The target is the carph-isopro domain-containing protein from Paracoccus.

Target sequence: MTYAHRIIQKFGGVRAAAAACRKAPSTVQGWKDRGSIPDAEKPLVLAAAIRNGIAISRDDFWPIDSTTSEDAA

Starting nanobody, numbered sequentially along the chain: EVQLVESGGGLVQPGGSLRLSCAASGSISGFNPMAWYRQAPGKGRELVAGILDAEMTAYADSVKGRFTISRDNAKNTLYLQMNSLRPEDTAVYYCAFIEEVRGSPLGIHYWGQGTLVTVSS

Predicted starting complex, target first:
């Protein structure tokens, strides 16, 4: 399961995450489908999680074994 | 148990600056979110800024560009640098730490006692 999928599940699914983030459901579905949240949107997701009492940790955004710093040149 | 102690509040003129500090004690992880909230008289508590780490910060629209949240994990201390203060920033400011609960997306909020910030001539 990708980090974006995990975060969206913590909100309760695509529609719940979209409502919390004040985004269209299609936008959040796109994050889920790609398995990533654009860096520009991550602050908004963090704020939404905090407002809703959802505990998001560093591992939720940058899973060490899924992050490919080895592929970065 | 986590304990949070805010400091740095006070009376300041419009356009002034303050730096709030929140000392955290007890068993805390530097990987869980921390945040500043505020509550103005007659209003509900609102999120001002949140931080997960140096690259993951969030701000309310009303404070963006004026406030900077930061965190020193070595000292277990959360900061809020408040610049260009306005009368509408007058509130009690609360530090929060959100502890993850296994098997639940909902965490436990720990709150400080609050520190009063008054922006007035």
């Amino acid at each position: 399961m990708t980090y974006a999928h995990r975060i969206i599940q913590k909100f309760g699914g695509v529609r719940a995450a979209a409502a919390a983030c004040r985004k269209a459901p299609s936008t959040v579905q796109g994050w889920k489908d790609r398995g990533s949240i654009p860096d520009a949107e991550k602050p908004l997701v963090l704020a939404a999680a905090i407002r809703n009492g959802i505990a998001i940790s560093r591992d939720d955004f940058w899973p060490i074994d899924s992050t490919t710093s080895e592929d970065a040149a | 148990e986590v304990q949070l102690v805010e400091s740095g509040g006070g009376l300041v003129q419009p356009g002034g600056s303050l730096r709030l500090s929140c000392a955290a004690s007890g068993s805390i992880s530097g990987f869980n979110p921390m945040a500043w909230y505020r509550q103005a008289p007659g209003k509900g508590r609102e999120l001002v800024a949140g931080i997960l780490d140096a690259e993951m910060t969030a701000y309310a629209d009303s404070v963006k560009g004026r406030f900077t949240i930061s965190r020193d994990n070595a000292k277990n201390t959360l900061y809020l640098q408040m610049n260009s203060l306005r009368p509408e920033d007058t509130a009690v400011y609360y530090c929060a730490f959100i502890e993850e609960v296994r098997g639940s997306p909902l965490g436990i909020h720990y709150w400080g006692q609050g520190t009063l910030v008054t922006v007035s001539s």

All structures and outcomes here were computed, and none was confirmed by experiment.

## Mutant 1

The edit was leucine 106 to phenylalanine in the binder's CDR3, where leucine had grazed target Asn52, Gly53 and Ile54. It was predicted to be harmless. The ring packed against Ile54, but this did not improve on the starting design, which remained the reference.

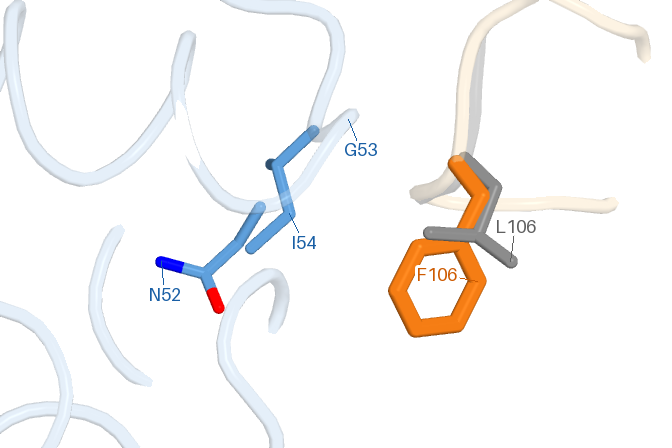
Leucine 106 (gray) to phenylalanine (orange), beside target Asn52, Gly53 and Ile54 (blue). These views use one predicted model apiece and draw its polar contacts as dashes; the text goes by what most predictions agree on, which may be fewer bonds.

## Mutant 2

In CDR2, glutamate 55 to aspartate shortened a side chain that had only brushed target Trp62. Predicted affinity was essentially unchanged, and the reference stayed. Aspartate made no consistent contact, suggesting that the glutamate had contributed little.

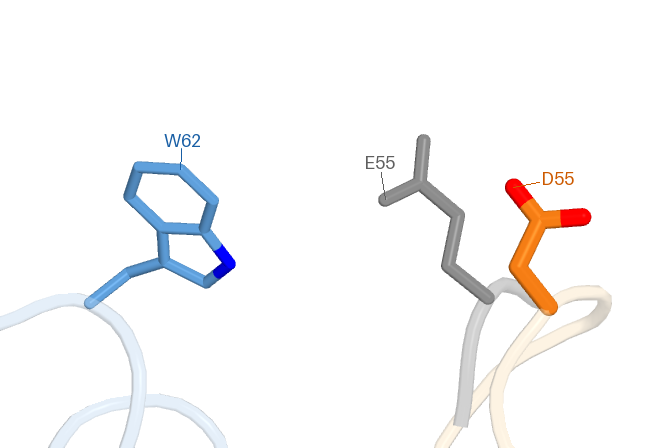
Glutamate 55 to aspartate, near target Trp62.

## Mutant 3

Three CDR2 edits came together: isoleucine 51 to proline, leucine 52 to glutamine and aspartate 53 to glutamate. Ile51 had skimmed target Leu46, Leu52 had rested on target Leu46, Ser57 and Phe61, and Asp53 had formed a salt bridge with target Arg58. The mutant was predicted to bind worse and was dropped. It had no reliable pose; proline may have distorted the loop, or glutamine may have suited the hydrophobic patch poorly.

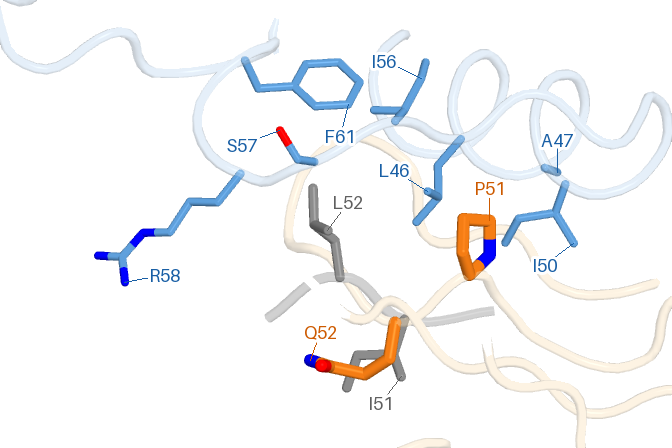
Leucine 52 to glutamine and isoleucine 51 to proline, overlaid on the reference pose near target Leu46, Ser57 and Phe61.

## Mutant 4

Alanine 58 to phenylalanine in CDR2 was paired with leucine 106 to arginine. Ala58 had lain against target Pro43 and Ala47, and Leu106 loosely beside target Asn52 to Ile54. Predicted affinity increased, making this the new reference.

Phe58 kept both partners, probably covering more of their nonpolar surface. Arg106 packed on target Ile54 and hydrogen-bonded to the backbone of target Asn52, while binder His109 gained a bond to the backbone of target Ile50. Either edit could have supplied the gain.

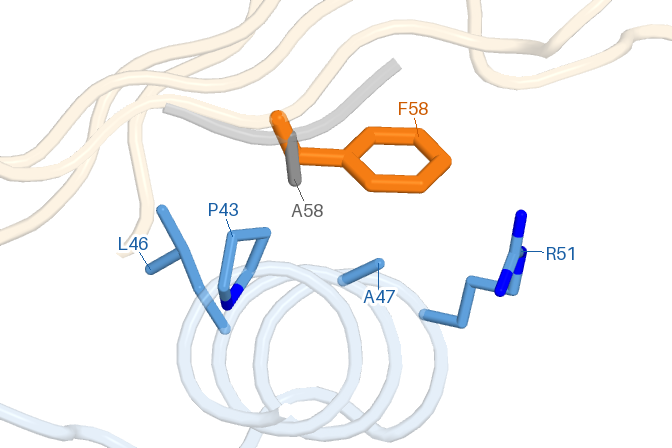
Alanine 58 to phenylalanine, with target Pro43, Leu46, Ala47 and Arg51.

## Mutant 5

This mutant combined leucine 52 to glycine, aspartate 53 to glutamate and, in CDR3, glutamate 100 to aspartate. In the reference, Leu52 touched target Ser57, Arg58 and Phe61, Asp53 paired with that arginine, and Glu100 met target Ala55. Predicted binding was much weaker, and the edits were discarded. No dependable pose emerged, plausibly because glycine removed the leucine's packing.

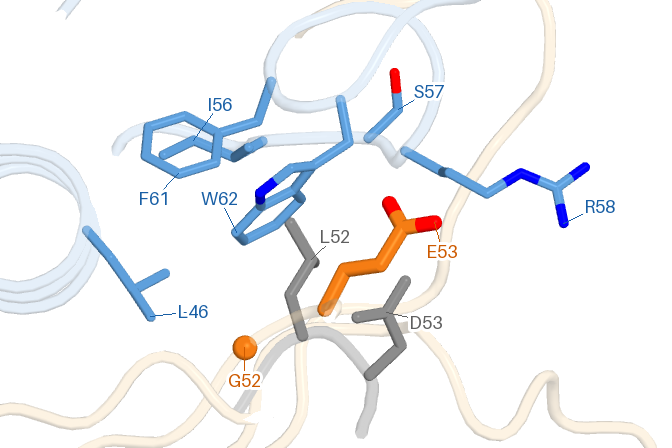
Leucine 52 to glycine and aspartate 53 to glutamate, near target Ser57, Arg58 and Phe61.

## Mutant 6

The edits were phenylalanine 58 to isoleucine and glycine 107 to threonine. Phe58 had covered target Pro43 and Ala47, and CDR3's Gly107 had shared a backbone hydrogen bond with target Gly53. The pair was predicted to be very harmful and was not kept. The binder could not be placed confidently; a branched residue at 107 may have obstructed the close approach of the backbones.

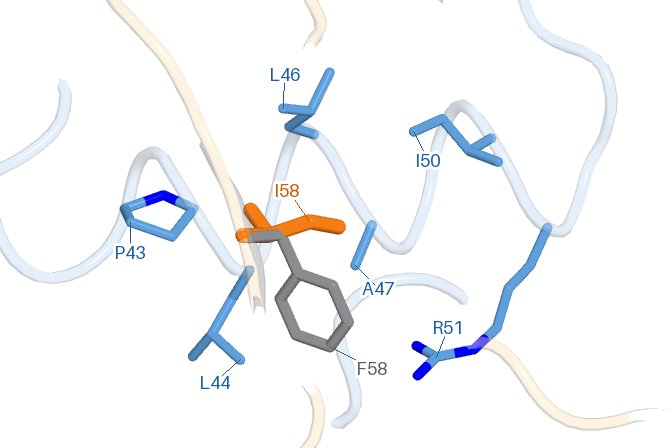
Phenylalanine 58 to isoleucine, overlaid on the reference pose by target Pro43 and Ala47.

## Mutant 7

Alanine 35 to leucine in CDR1 accompanied phenylalanine 58 to leucine and arginine 106 to methionine. The old residues had contacted, respectively, target Ile50, Pro43 with Ala47, and Asn52 with Ile54. Predicted affinity fell sharply, so the reference stood. The pose was uncertain, but Leu35 may have crowded Ile50, and methionine could not supply arginine's side-chain hydrogen bonding.

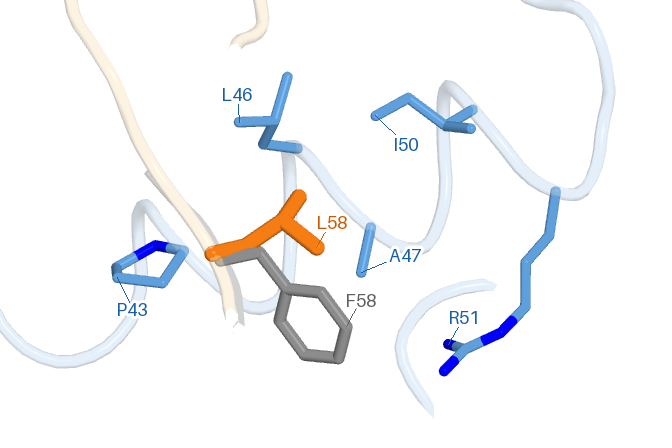
Phenylalanine 58 to leucine, superimposed on the reference pose near target Pro43 and Ala47.

## Mutant 8

Phenylalanine 58 to aspartate came with isoleucine 98 to valine in CDR3. Phe58 had sat on target Pro43 and Ala47, and Ile98 on target Ile50 and Ala55. The mutant was predicted to bind far worse and was set aside. It lacked a credible pose, perhaps because a charge faced nonpolar residues while valine shortened another hydrophobic contact.

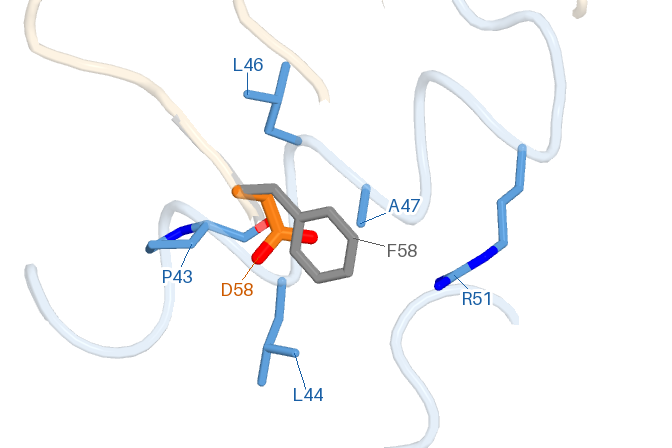
Phenylalanine 58 to aspartate, overlaid on the reference pose beside target Pro43 and Ala47.

## Mutant 9

Here proline 33 to aspartate in CDR1 joined isoleucine 98 to valine and glycine 107 to phenylalanine. Pro33 and Ile98 had both leaned on target Ile50, Ile98 also on target Ala55, and Gly107 had bonded to target Gly53. Predicted affinity was much lower, and nothing was retained. With no trustworthy pose, charge beside Ile50, lost packing and bulk at 107 all remained possible causes.

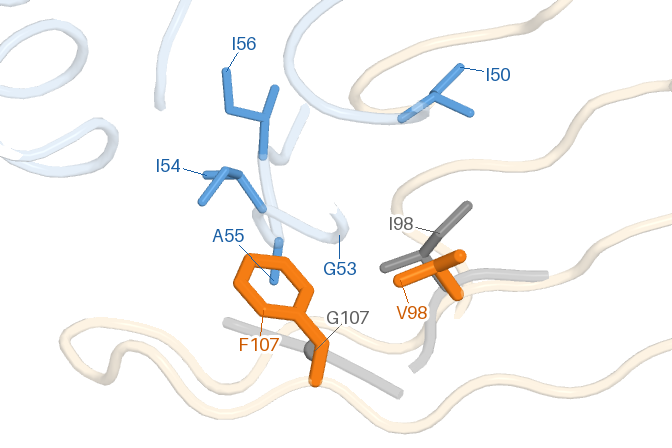
Isoleucine 98 to valine and glycine 107 to phenylalanine, laid onto the reference pose near target Ile50, Gly53 and Ala55.

## Mutant 10

The edits were leucine 52 to glutamine, arginine 106 to lysine and glycine 107 to aspartate. Leu52 had packed on target Ser57, Arg58 and Phe61, while Arg106 and Gly107 had bonded to the target backbone at Asn52 and Gly53. Predicted binding weakened greatly, leaving the reference in place. No pose was convincing, possibly because both CDR2 packing and CDR3 pairing were disturbed.

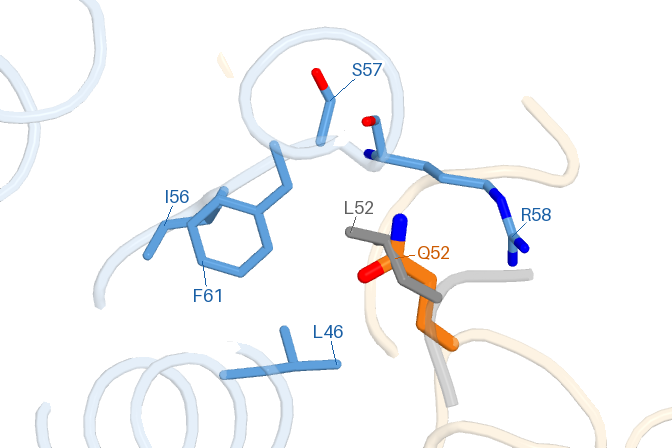
Leucine 52 to glutamine, among target Leu46, Ser57, Arg58 and Phe61.

## Mutant 11

Glycine 50 to valine in CDR2 was combined with aspartate 53 to glutamate and glycine 107 to leucine. Gly50 had lightly touched target Leu46 and Ile50, Asp53 had paired with target Arg58, and Gly107 with target Gly53. The set was predicted to be highly harmful and was rejected. The pose was unresolved; either glycine site may have lacked room for a side chain.

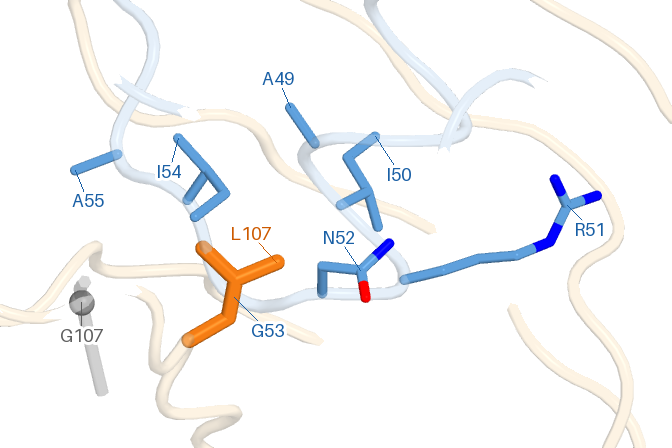
Glycine 107 to leucine, overlaid on the reference pose near target Asn52, Gly53 and Ile54.

## Mutant 12

This mutant carried proline 33 to serine, alanine 54 to aspartate and glutamate 55 to alanine. Pro33 had packed on target Ile50, whereas neither CDR2 residue had a lasting contact. It was predicted to bind better and became the reference.

Ser33 hydrogen-bonded to the backbone of target Ile56. Asp54 took over the salt bridge to target Arg58 from binder Asp53, and binder Ala55 settled against target Arg58 and Trp62. Binder Asn32 also reached target Ser57, and binder Leu52 met target Ile56. Moving the charge along CDR2 may have allowed a closer fit, though no edit was isolated.

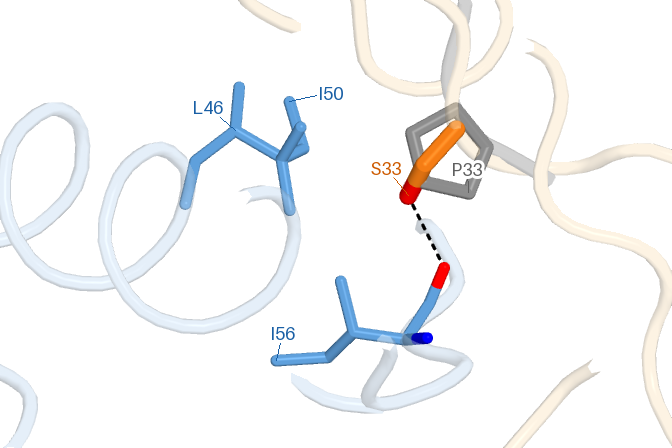
Proline 33 to serine, with target Leu46, Ile50 and Ile56.

## Mutant 13

The single edit was glutamate 100 to proline. Glu100 had rested on target Ala55 but no longer made its starting salt bridge with target Lys10. Predicted affinity was higher, and the edit entered the reference. Proline only grazed Ala55, and binder His109 lost its bond to target Ile50, so contacts did not explain the gain. Proline may have stiffened CDR3 in a useful shape.

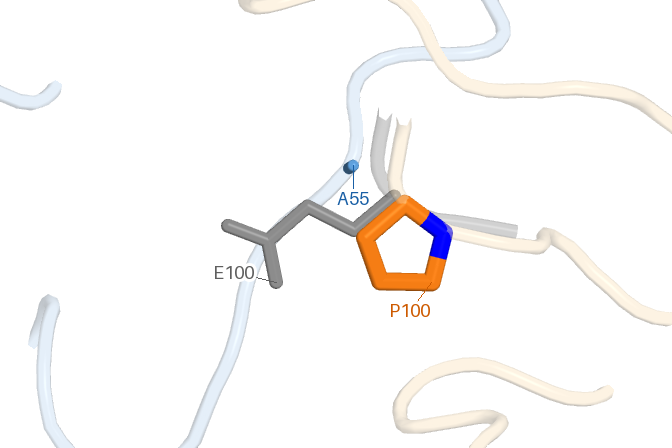
Glutamate 100 to proline, beside target Ala55.

## Mutant 14

Leucine 52 to arginine was paired with aspartate 53 to asparagine. Leu52 had nestled among target Leu46, Ile56, Ser57 and Phe61, and Asp53 now packed on target Arg58 and bonded to its backbone. Predicted affinity decreased steeply, and neither edit was kept. No reliable pose was found; added positive charge probably suited neither the hydrophobic patch nor nearby Arg58.

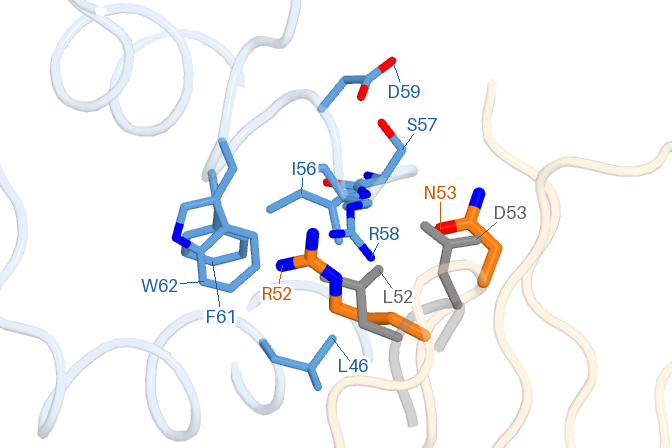
Leucine 52 to arginine and aspartate 53 to asparagine, overlaid on the reference pose near target Leu46, Arg58 and Phe61.

## Mutant 15

The edits were glycine 50 to serine, proline 105 to serine and arginine 106 to valine. Gly50 had brushed target Leu46 and Ile50, Pro105 had touched target Lys10 and paired backbones with target Ala55, and Arg106 had engaged target Asn52 and Ile54. Predicted binding was far weaker, so the reference held.

Both serines preserved the old contacts, but Val106 lost the Asn52 bond and only skimmed target Gly53 and Ile54. Binder Leu47 left target Ile50 and binder Asp53 stopped packing on target Arg58, while binder Ser33 and Phe58 gained target Ile50 and Leu44, respectively. The lost bond or a looser CDR3 may have been responsible.

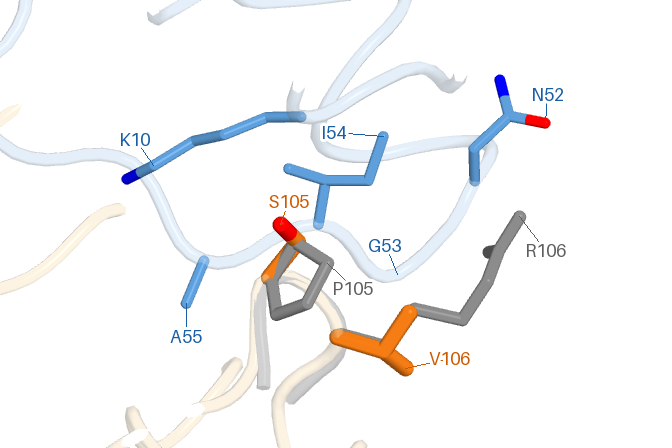
Proline 105 to serine and arginine 106 to valine, with target Lys10, Asn52, Ile54 and Ala55.

## Mutant 16

Serine 33 to tyrosine came with threonine 57 to glycine in CDR2. Ser33 had bonded to the backbone of target Ile56, and Thr57 had marginally contacted target Pro43 and Leu46. The mutant was predicted to bind much worse and was dropped. Its placement was uncertain, and tyrosine may have been too large for serine's site.

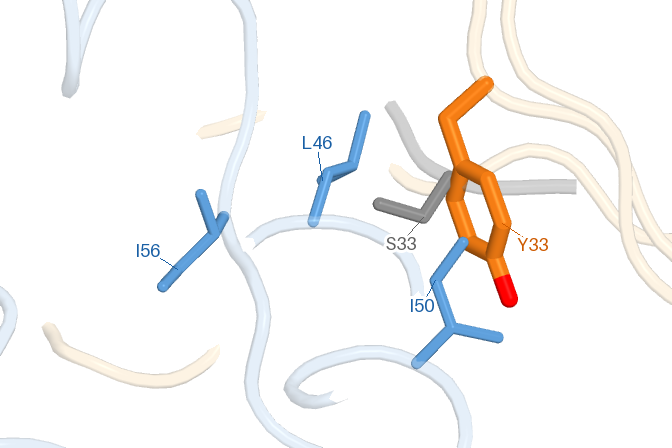
Serine 33 to tyrosine, near target Leu46, Ile50 and Ile56.

## Mutant 17

Glycine 50 to phenylalanine accompanied isoleucine 98 to valine. Gly50 had lain just within reach of target Leu46 and Ile50, and Ile98 against target Ile50, Gly53 and Ala55. Predicted affinity was far lower, and the reference was unchanged. No pose was dependable; the ring may have clashed, or valine may have packed less well.

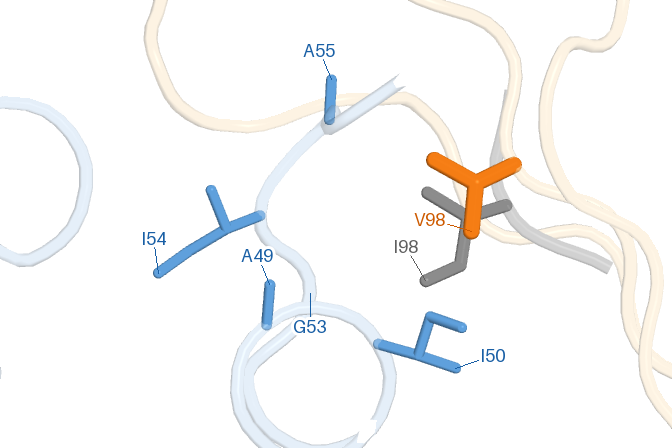
Isoleucine 98 to valine, beside target Ile50, Gly53 and Ala55.

## The resulting design

Mutant 13 was the best design, carrying Ser33, Asp54, Ala55, Phe58, Arg106 and Pro100. It was predicted to bind far better than the start, with moderate confidence in the interface.

Final sequence: EVQLVESGGGLVQPGGSLRLSCAASGSISGFNSMAWYRQAPGKGRELVAGILDDAMTFYADSVKGRFTISRDNAKNTLYLQMNSLRPEDTAVYYCAFIEPVRGSPRGIHYWGQGTLVTVSS

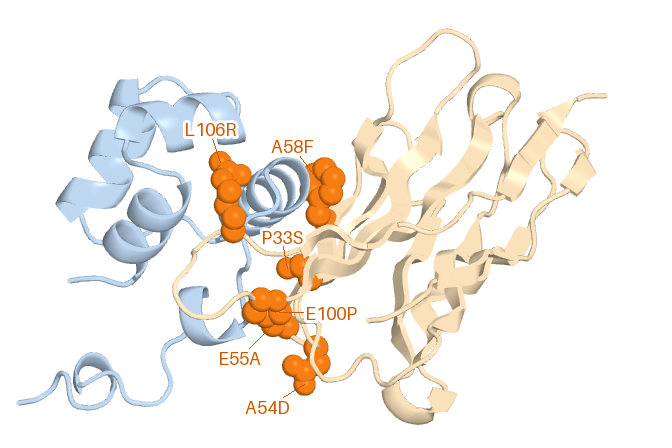
The final complex, with the target pale blue, the binder pale orange and side chains differing from the start as orange spheres.

## What the predictions favored

The predictions favored hydrophobic cover for the target's helical face: binder Ala35, Tyr37, Leu47 and Ile98 around target Ile50, binder Leu52 and Met56 on target Leu46 and Phe61, and an aromatic ring at binder position 58 over target Pro43 and Ala47.

The adjoining target loop was best met by hydrogen bonds to its backbone, from binder Arg106 to Asn52, Gly107 to Gly53, Pro105 to Ala55 and a small polar Ser33 to Ile56. Target Arg58 suited aspartates at binder positions 53 and 54, with alanine at 55. Proline at binder position 100 was the only edit predicted to be helpful on its own.

The predictions argued against replacing binder Gly50, Gly107 or Leu52, shortening Ile98, or putting bulk at 33 or 35 or a charge at 58. These warnings all came from combined edits, so each remained tentative for any single position.